The surface we are looking at belongs to an R3H domain-containing protein from Acidobacteriota, and our sequence may be just one domain of it. The binder covers a patch of helices and connecting loops, where leucines, alanines and aromatic rings lie among a few polar side chains.

Here is the target: MRKASLSLDQVPEAVGRWCSHLGLQVTTATVPSGDEELFPNRIVIDGPDAHWLAANKGMALDALQFLVHEAQGEREEHRQAYLDVQSFRLFRMKEIVAMAQFAAEKARSLGSYTFASLSPRERRWVHLVLAREPGFTTESEGTGTFKALKVSRV

And here is the starting design, a minibinder of 93 residues: LSFSWLLDQEYDDPAALFQAASVAVGLADLARRKISDDGDDDDDDDDDEELIEEIRELLEGLLEIMDEKKDEVDDDEEYETKKEEAESALEKL

Folding the sequences together gives this model.
Amino acid sequence: MRKASLSLDQVPEAVGRWCSHLGLQVTTATVPSGDEELFPNRIVIDGPDAHWLAANKGMALDALQFLVHEAQGEREEHRQAYLDVQSFRLFRMKEIVAMAQFAAEKARSLGSYTFASLSPRERRWVHLVLAREPGFTTESEGTGTFKALKVSRV
Amino acid sequence: LSFSWLLDQEYDDPAALFQAASVAVGLADLARRKISDDGDDDDDDDDDEELIEEIRELLEGLLEIMDEKKDEVDDDEEYETKKEEAESALEKL
């Protein structure tokens, strides 16, 4: 109706309310990732029950992430907040950055490098890291959510 | 408040419907694990039952929407996979 989207500053409270509805005792806070291009507006969920969100490879955290973005609106520019628990997304981001730097080295020396299977978020992170310097292209290969990503020297 | 607003969405793109189904499966997994860990706390049992029923209704509603839109889905394998995941989550509740 009139309240069509969740603003960025309302996200921590909204996430906390959803967690409380799920029976989870948690706190929420904005804690910057250190790389706002890759991981903007990082919202950390903490507290005695936060570990439940990390269970089963973060299945419930991913569900909450989707709910936040749907509540923020239909379009990409409205989807500005990203959730984290136990820093596992932050650590994964750092791994992907290191892997992208390795792929760049291999593409420079061998012409290309291919990641076998990356999520859409991981593919975007690789693309953004490589775009920080000229001379590379990236291309997703395959179908479905998890796709190969080929990094090529131009 | 509640997750029932996912049932009010227009799912013109099957990908959005499949994502909503995956969300419901994830919420079901969390609820099942959390309630199993709480054990013998009698005061929480009514709240747990209300949460489970809310998630059950969400899964059932999304499965109905998926059935209604079956002919609009091009990827039969993805449809059947998501349907099986939602049905399995519902059965485990």

Every structure and every verdict on binding you will meet comes from computation, with no experiment behind it.

The binder's first helix lies against target H21, L22, L67 and E70. Its second runs from target F66 past A63 and M59 to W52, and its third meets H21 and L22. A script picks the mutations and applies them to the best design so far, which I'll call the parent sequence. Mutations are always in the binder.

We begin with L30T+D37Y. Binder L30, on the second helix, nestles among target L22, L24, W52 and A60, while D37, farther along, rests against W52. Think of this pair as a predicted downgrade to binding, so we keep the parent sequence. Threonine retains only the contact with A60, and tyrosine still meets W52. A short, polar side chain probably fills this greasy hollow poorly, though the tyrosine may share the blame.

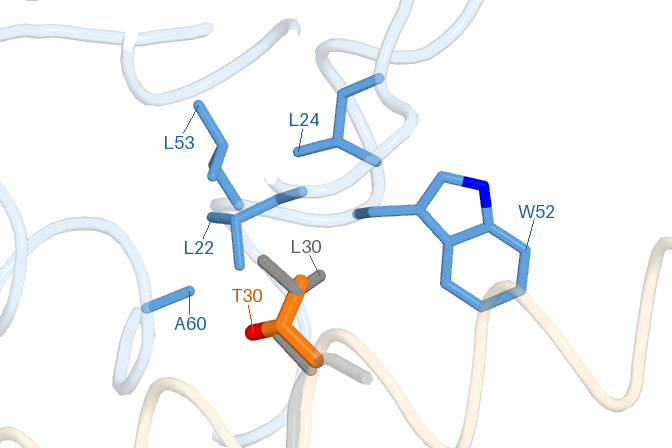
L30T near target L22, L24, W52, L53 and A60, with the old side chain gray, the new one orange and target residues blue, as in all the close-ups. Throughout, dashed lines are the polar contacts of just the one model drawn; only those that persist from model to model count as bonds in the text.

Now take F3P, in the first helix, where the phenylalanine lies against target H21, L22 and L67. Compared with the parent sequence, this design is predicted to have reduced affinity, and we leave it behind. Proline touches only H21. It likely lacks the reach to cover the leucines, and that nonpolar burial is lost.

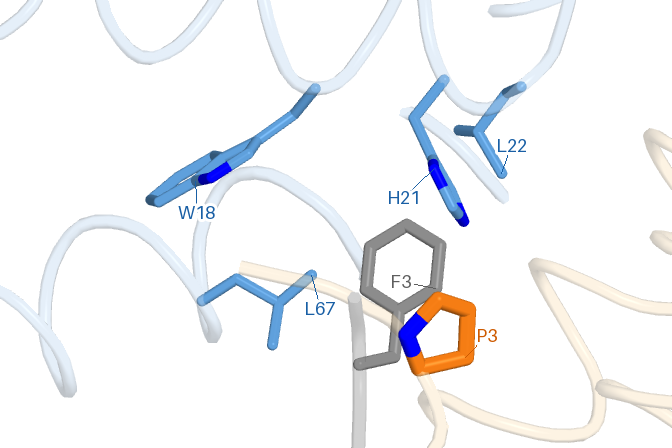
F3P with target W18, H21, L22 and L67.

F3H+G26L changes that same phenylalanine, along with a glycine in the second helix that only grazes target M59 and A60. Predicted affinity after these mutations: sharply reduced. The complex has no reliable modelled arrangement, so I have no new contacts to show you. Histidine may be too polar for the leucines, and leucine may crowd the space over the glycine, but this design cannot separate those effects.

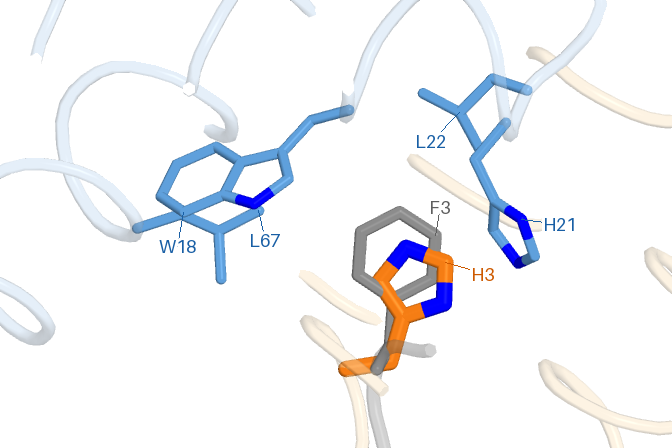
F3H with target W18, H21, L22 and L67.

Over on the third helix we have E54A. The glutamate lies against target H21 and forms a hydrogen bond with it. Think of E54A as a major downgrade to predicted binding. The binder can no longer be placed with confidence, and here a single mutation is responsible. Alanine's methyl group cannot accept a hydrogen bond, so I infer that the link to H21 helps hold the binder in position.

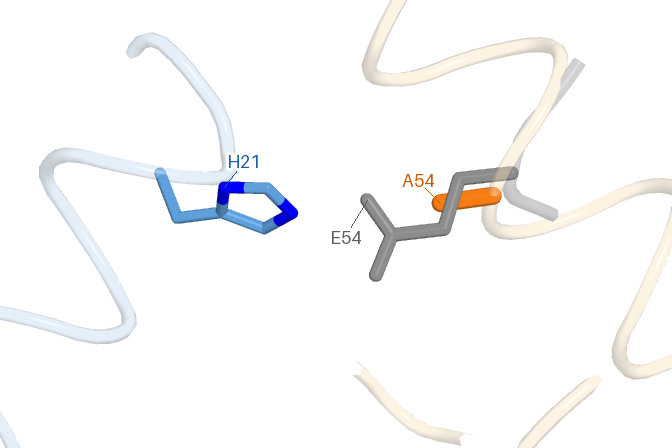
E54A beside target H21.

D29Q+R33Y takes us back to the second helix, where D29 touches target M59 and R33 leans on W52. Against the parent sequence, the pair is predicted to weaken affinity greatly, and we discard it. Again, no dependable structure emerges. The old residues are a helical turn apart and might stabilize each other through their opposite charges, or tyrosine might simply fit badly. The contacts don't settle it.

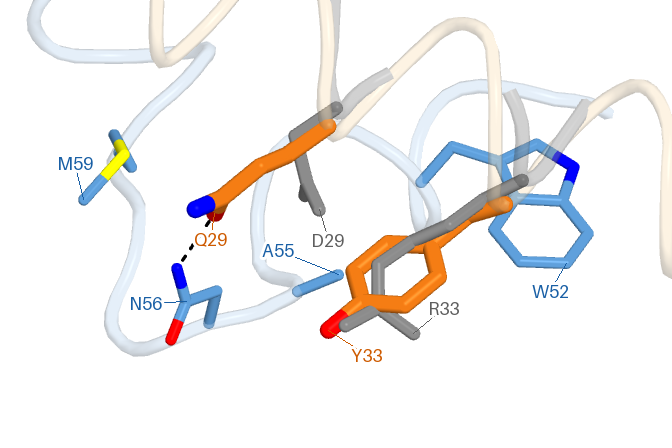
D29Q+R33Y with target W52, A55, N56 and M59.

Next comes A16K+D38A. Neither A16, in the second helix, nor D38, in the loop after it, has a lasting contact with the target. Computed affinity after the change: improved, and this becomes the parent sequence. K16 forms a salt bridge with target E70, while A38 stays out of contact. A long, positive side chain reaching a carboxylate is the natural explanation, although removing a charge from a very acidic loop could also contribute.

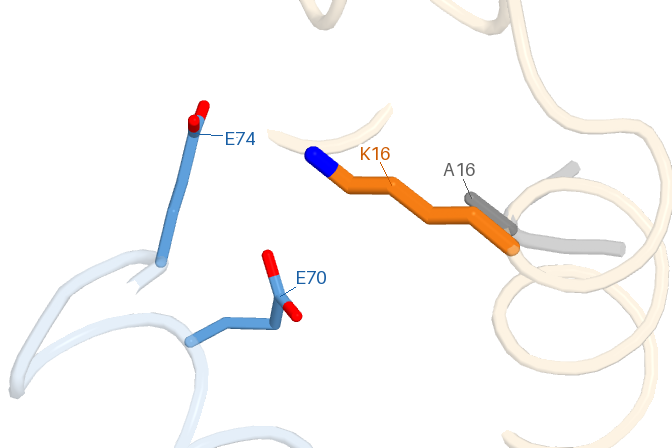
A16K with target E70 and E74.

With L51F+E54F, both mutations fall in the third helix. L51 sits against target L22, and E54 is the hydrogen-bond partner of H21. Think of these as a severe downgrade to modelled binding, so neither is kept. The prediction gives no trustworthy placement. Like alanine, phenylalanine at position 54 cannot reproduce the glutamate's hydrogen bond, which may be explanation enough. We therefore learn little about position 51 itself.

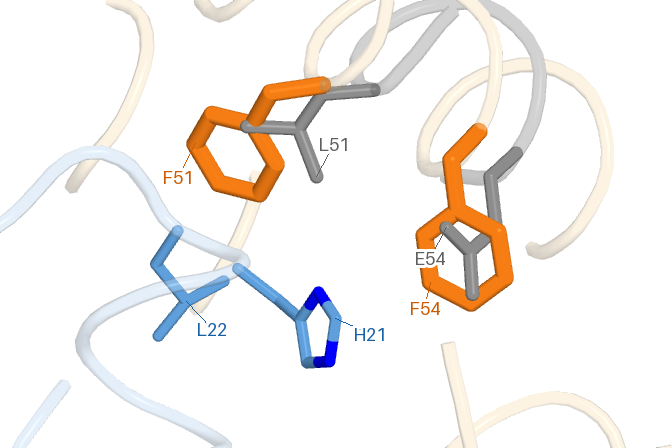
L51F+E54F with target H21 and L22.

Consider K34R, in the second helix. The lysine donates a hydrogen bond to the backbone of target G23 and lies along G23, L24 and W52. Compared with the parent sequence, K34R is predicted to enhance affinity, and we carry it forward. Arginine bonds to the backbone of L22 instead, still touching G23 and W52. Elsewhere, binder L1 picks up target W18, and binder L30 trades target L22 for L53. Arginine's longer reach and broad guanidinium group probably suit these backbone carbonyls, letting the binder settle a little differently.

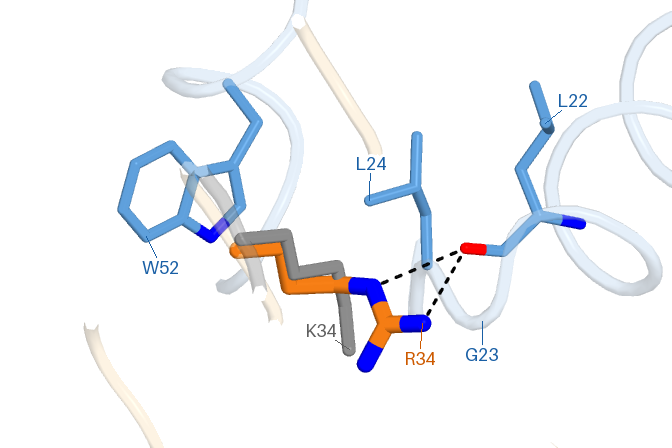
K34R with target L22, G23, L24 and W52.

Then there is L6I+V23A. L6, in the first helix, contacts target L67, and V23, in the second, contacts A63, F66 and L67. Expected affinity after these mutations: improved, giving us a new parent sequence. I6 keeps L67. A23 gives it up but retains A63 and F66, and binder A20 now reaches F66 too. Perhaps the smaller side chain lets the helix lie closer, though the isoleucine could just as well be contributing.

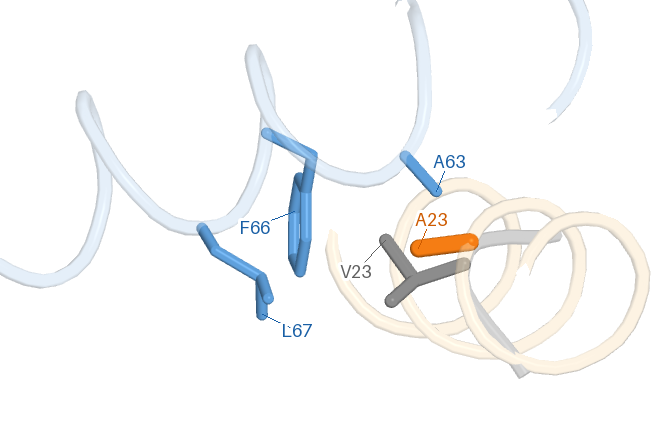
V23A with target A63, F66 and L67.

A23V+D37Y restores the valine and revisits the tyrosine. In the parent sequence, A23 touches target A63 and F66, and D37 touches W52. Think of this design as a predicted step down in binding; the parent sequence stands. Valine regains L67, binder A20 loses F66, and tyrosine remains against W52. That fits the idea of valine propping the helix away. But both designs containing D37Y have now fallen short, so it is also a suspect.

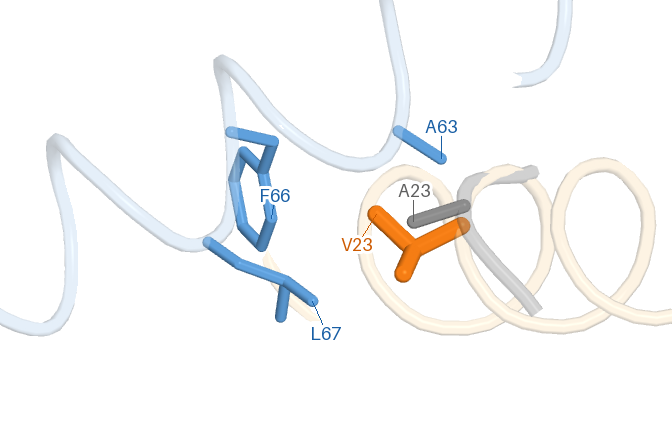
A23V with target A63, F66 and L67.

Let's turn to L1M+A20Q. L1, at the binder's tip, lies on target R17 and W18, and A20 lies on F66. Relative to the parent sequence, the pair is predicted to roughly preserve affinity, and we don't adopt it. Methionine adds target A14, glutamine keeps F66, and binder R33 gains target N56. Meanwhile binder W5 loses E70 and binder A23 loses F66. The gains and losses may simply cancel.

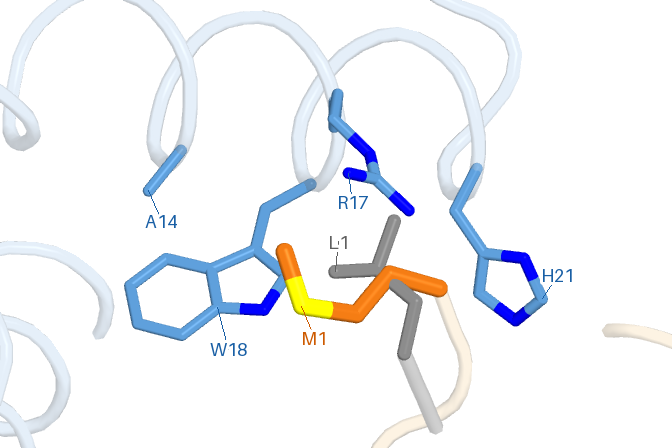
L1M with target A14, R17, W18 and H21.

D8N changes a first-helix aspartate that has no consistent contact with the target. Predicted affinity after D8N: essentially unchanged, as is our parent sequence. The asparagine just brushes target R2. This position probably sits too far toward the rim for its charge to matter much.

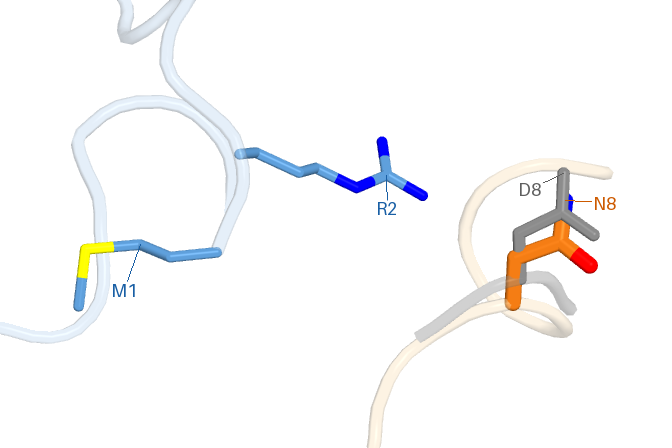
D8N near target M1 and R2.

In W5L+A23W, one tryptophan leaves and another arrives. W5, in the first helix, spans target W18, L67 and E70, while A23 faces A63 and F66. Think of the exchange as a large predicted loss of binding, and we set it aside. L5 makes no stable contact. W23 touches A63, F66 and L67 and even hydrogen-bonds to the backbone of A63, yet binder L1 loses R17 and binder A20 loses F66. Plausibly we have opened a gap in one place and driven a wedge into another. Notice that a residue can gain contacts while the design as a whole suffers.

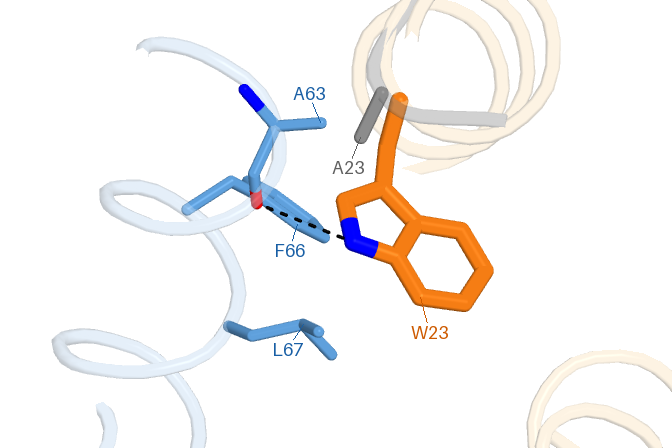
A23W with target A63, F66 and L67.

Q19F alters a second-helix glutamine that rests on target F66. Set beside the parent sequence, it is predicted to leave affinity about where it was, so the glutamine stays. Phenylalanine also rests on F66. You might expect a reward for pairing aromatic rings, but glutamine apparently covers this spot about as well.

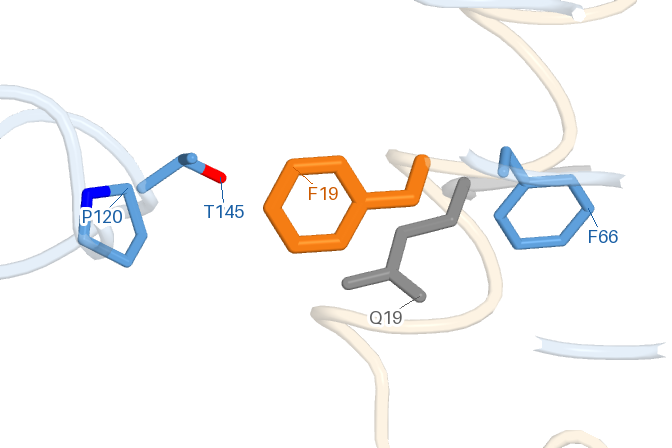
Q19F with target F66, P120 and T145.

D29E+R33A returns to the residues touching target M59 and W52, respectively. Modelled affinity after this pair: about the same, and we keep the parent sequence. Glutamate still meets M59, alanine still meets W52, and binder L1 loses target R17. So the arginine seems dispensable here, and with it any charge pairing to position 29. That suggests the trouble with D29Q+R33Y lay in the tyrosine's bulk or the lost negative charge, although the parent sequence has changed since then.

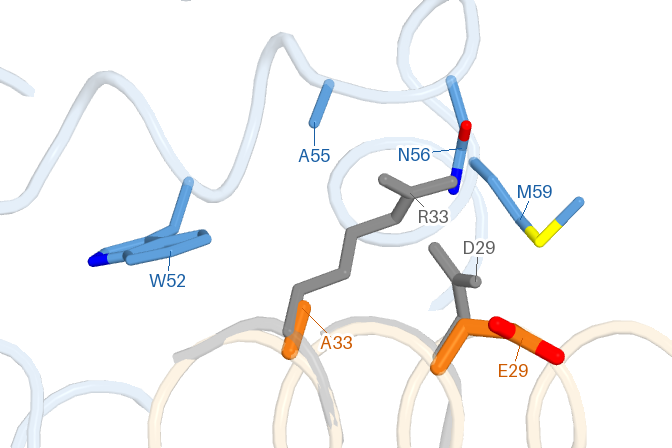
D29E+R33A with target W52, A55, N56 and M59.

Here is G26L on its own. The glycine now skims target M59, A60 and A63. Think of G26L as a downgrade to computed binding, which we don't retain. Leucine presses against M59 and A63, and binder K16 gains a salt bridge with target E74, but binder L30 loses target L53. The likely reading is that the helices pass very close here, and added bulk shifts the binder. That may also account for part of the F3H+G26L result.

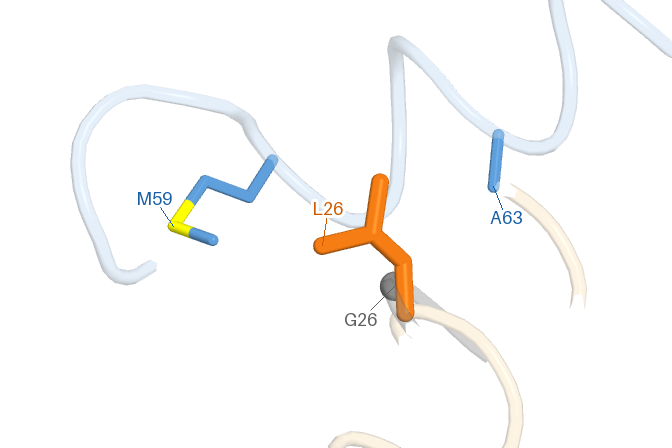
G26L with target M59 and A63.

Now look at W5V+D29L. W5 covers target W18, L67 and E70, and D29 lies against M59. Compared with the parent sequence, this design is predicted to reduce affinity, and it is dropped. Valine hardly reaches L67, while leucine keeps the M59 contact. As with W5L, a smaller side chain seems unable to replace the broad indole ring, though losing the acid at position 29 may matter too.

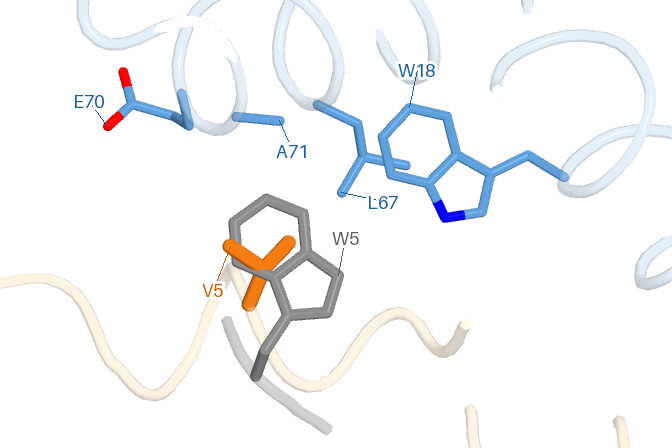
W5V with target W18, L67, E70 and A71.

The best design, then, is the one reached with L6I+V23A, and altogether it carries L6I+A16K+V23A+K34R+D38A. It is predicted to bind far better than the starting design, with a confidently modelled interface.

Its sequence is: LSFSWILDQEYDDPAKLFQAASAAVGLADLARRRISDAGDDDDDDDDDEELIEEIRELLEGLLEIMDEKKDEVDDDEEYETKKEEAESALEKL

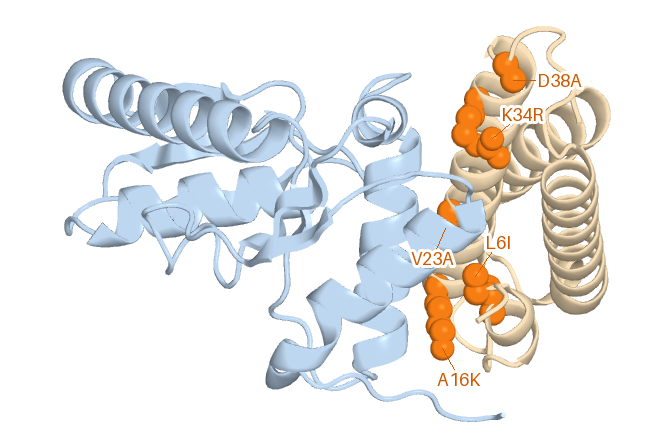
The whole final complex, with the target pale blue, the binder pale orange and the side chains that differ from the start as orange spheres.

So what does this target want from a binder? The predictions favor substantial nonpolar side chains over its hydrophobic patches: binder F3 against target W18, H21, L22 and L67, W5 against W18, L67 and E70, and L30 among L24, W52, L53 and A60. Binder I6, L27 and L51 complete that surface. Where the second helix passes over target A63, they favor small residues, glycine at 26 and probably alanine at 23.

Around that core, they favor well-placed polar partners: binder E54 for target H21, R34 for the backbone of L22, and probably K16 for E70. Single mutations support the choices at 3, 26, 34 and 54, while the evidence at 5, 16, 23 and 30 comes from pairs. Binder positions 1, 8, 19 and 20 tolerate the substitutions tried.

Going by these predictions, avoid shrinking the hydrophobic anchors, removing the hydrogen bond to H21, or forcing bulk into positions 23 and 26, and be wary of tyrosine at 33 or 37, beside target W52.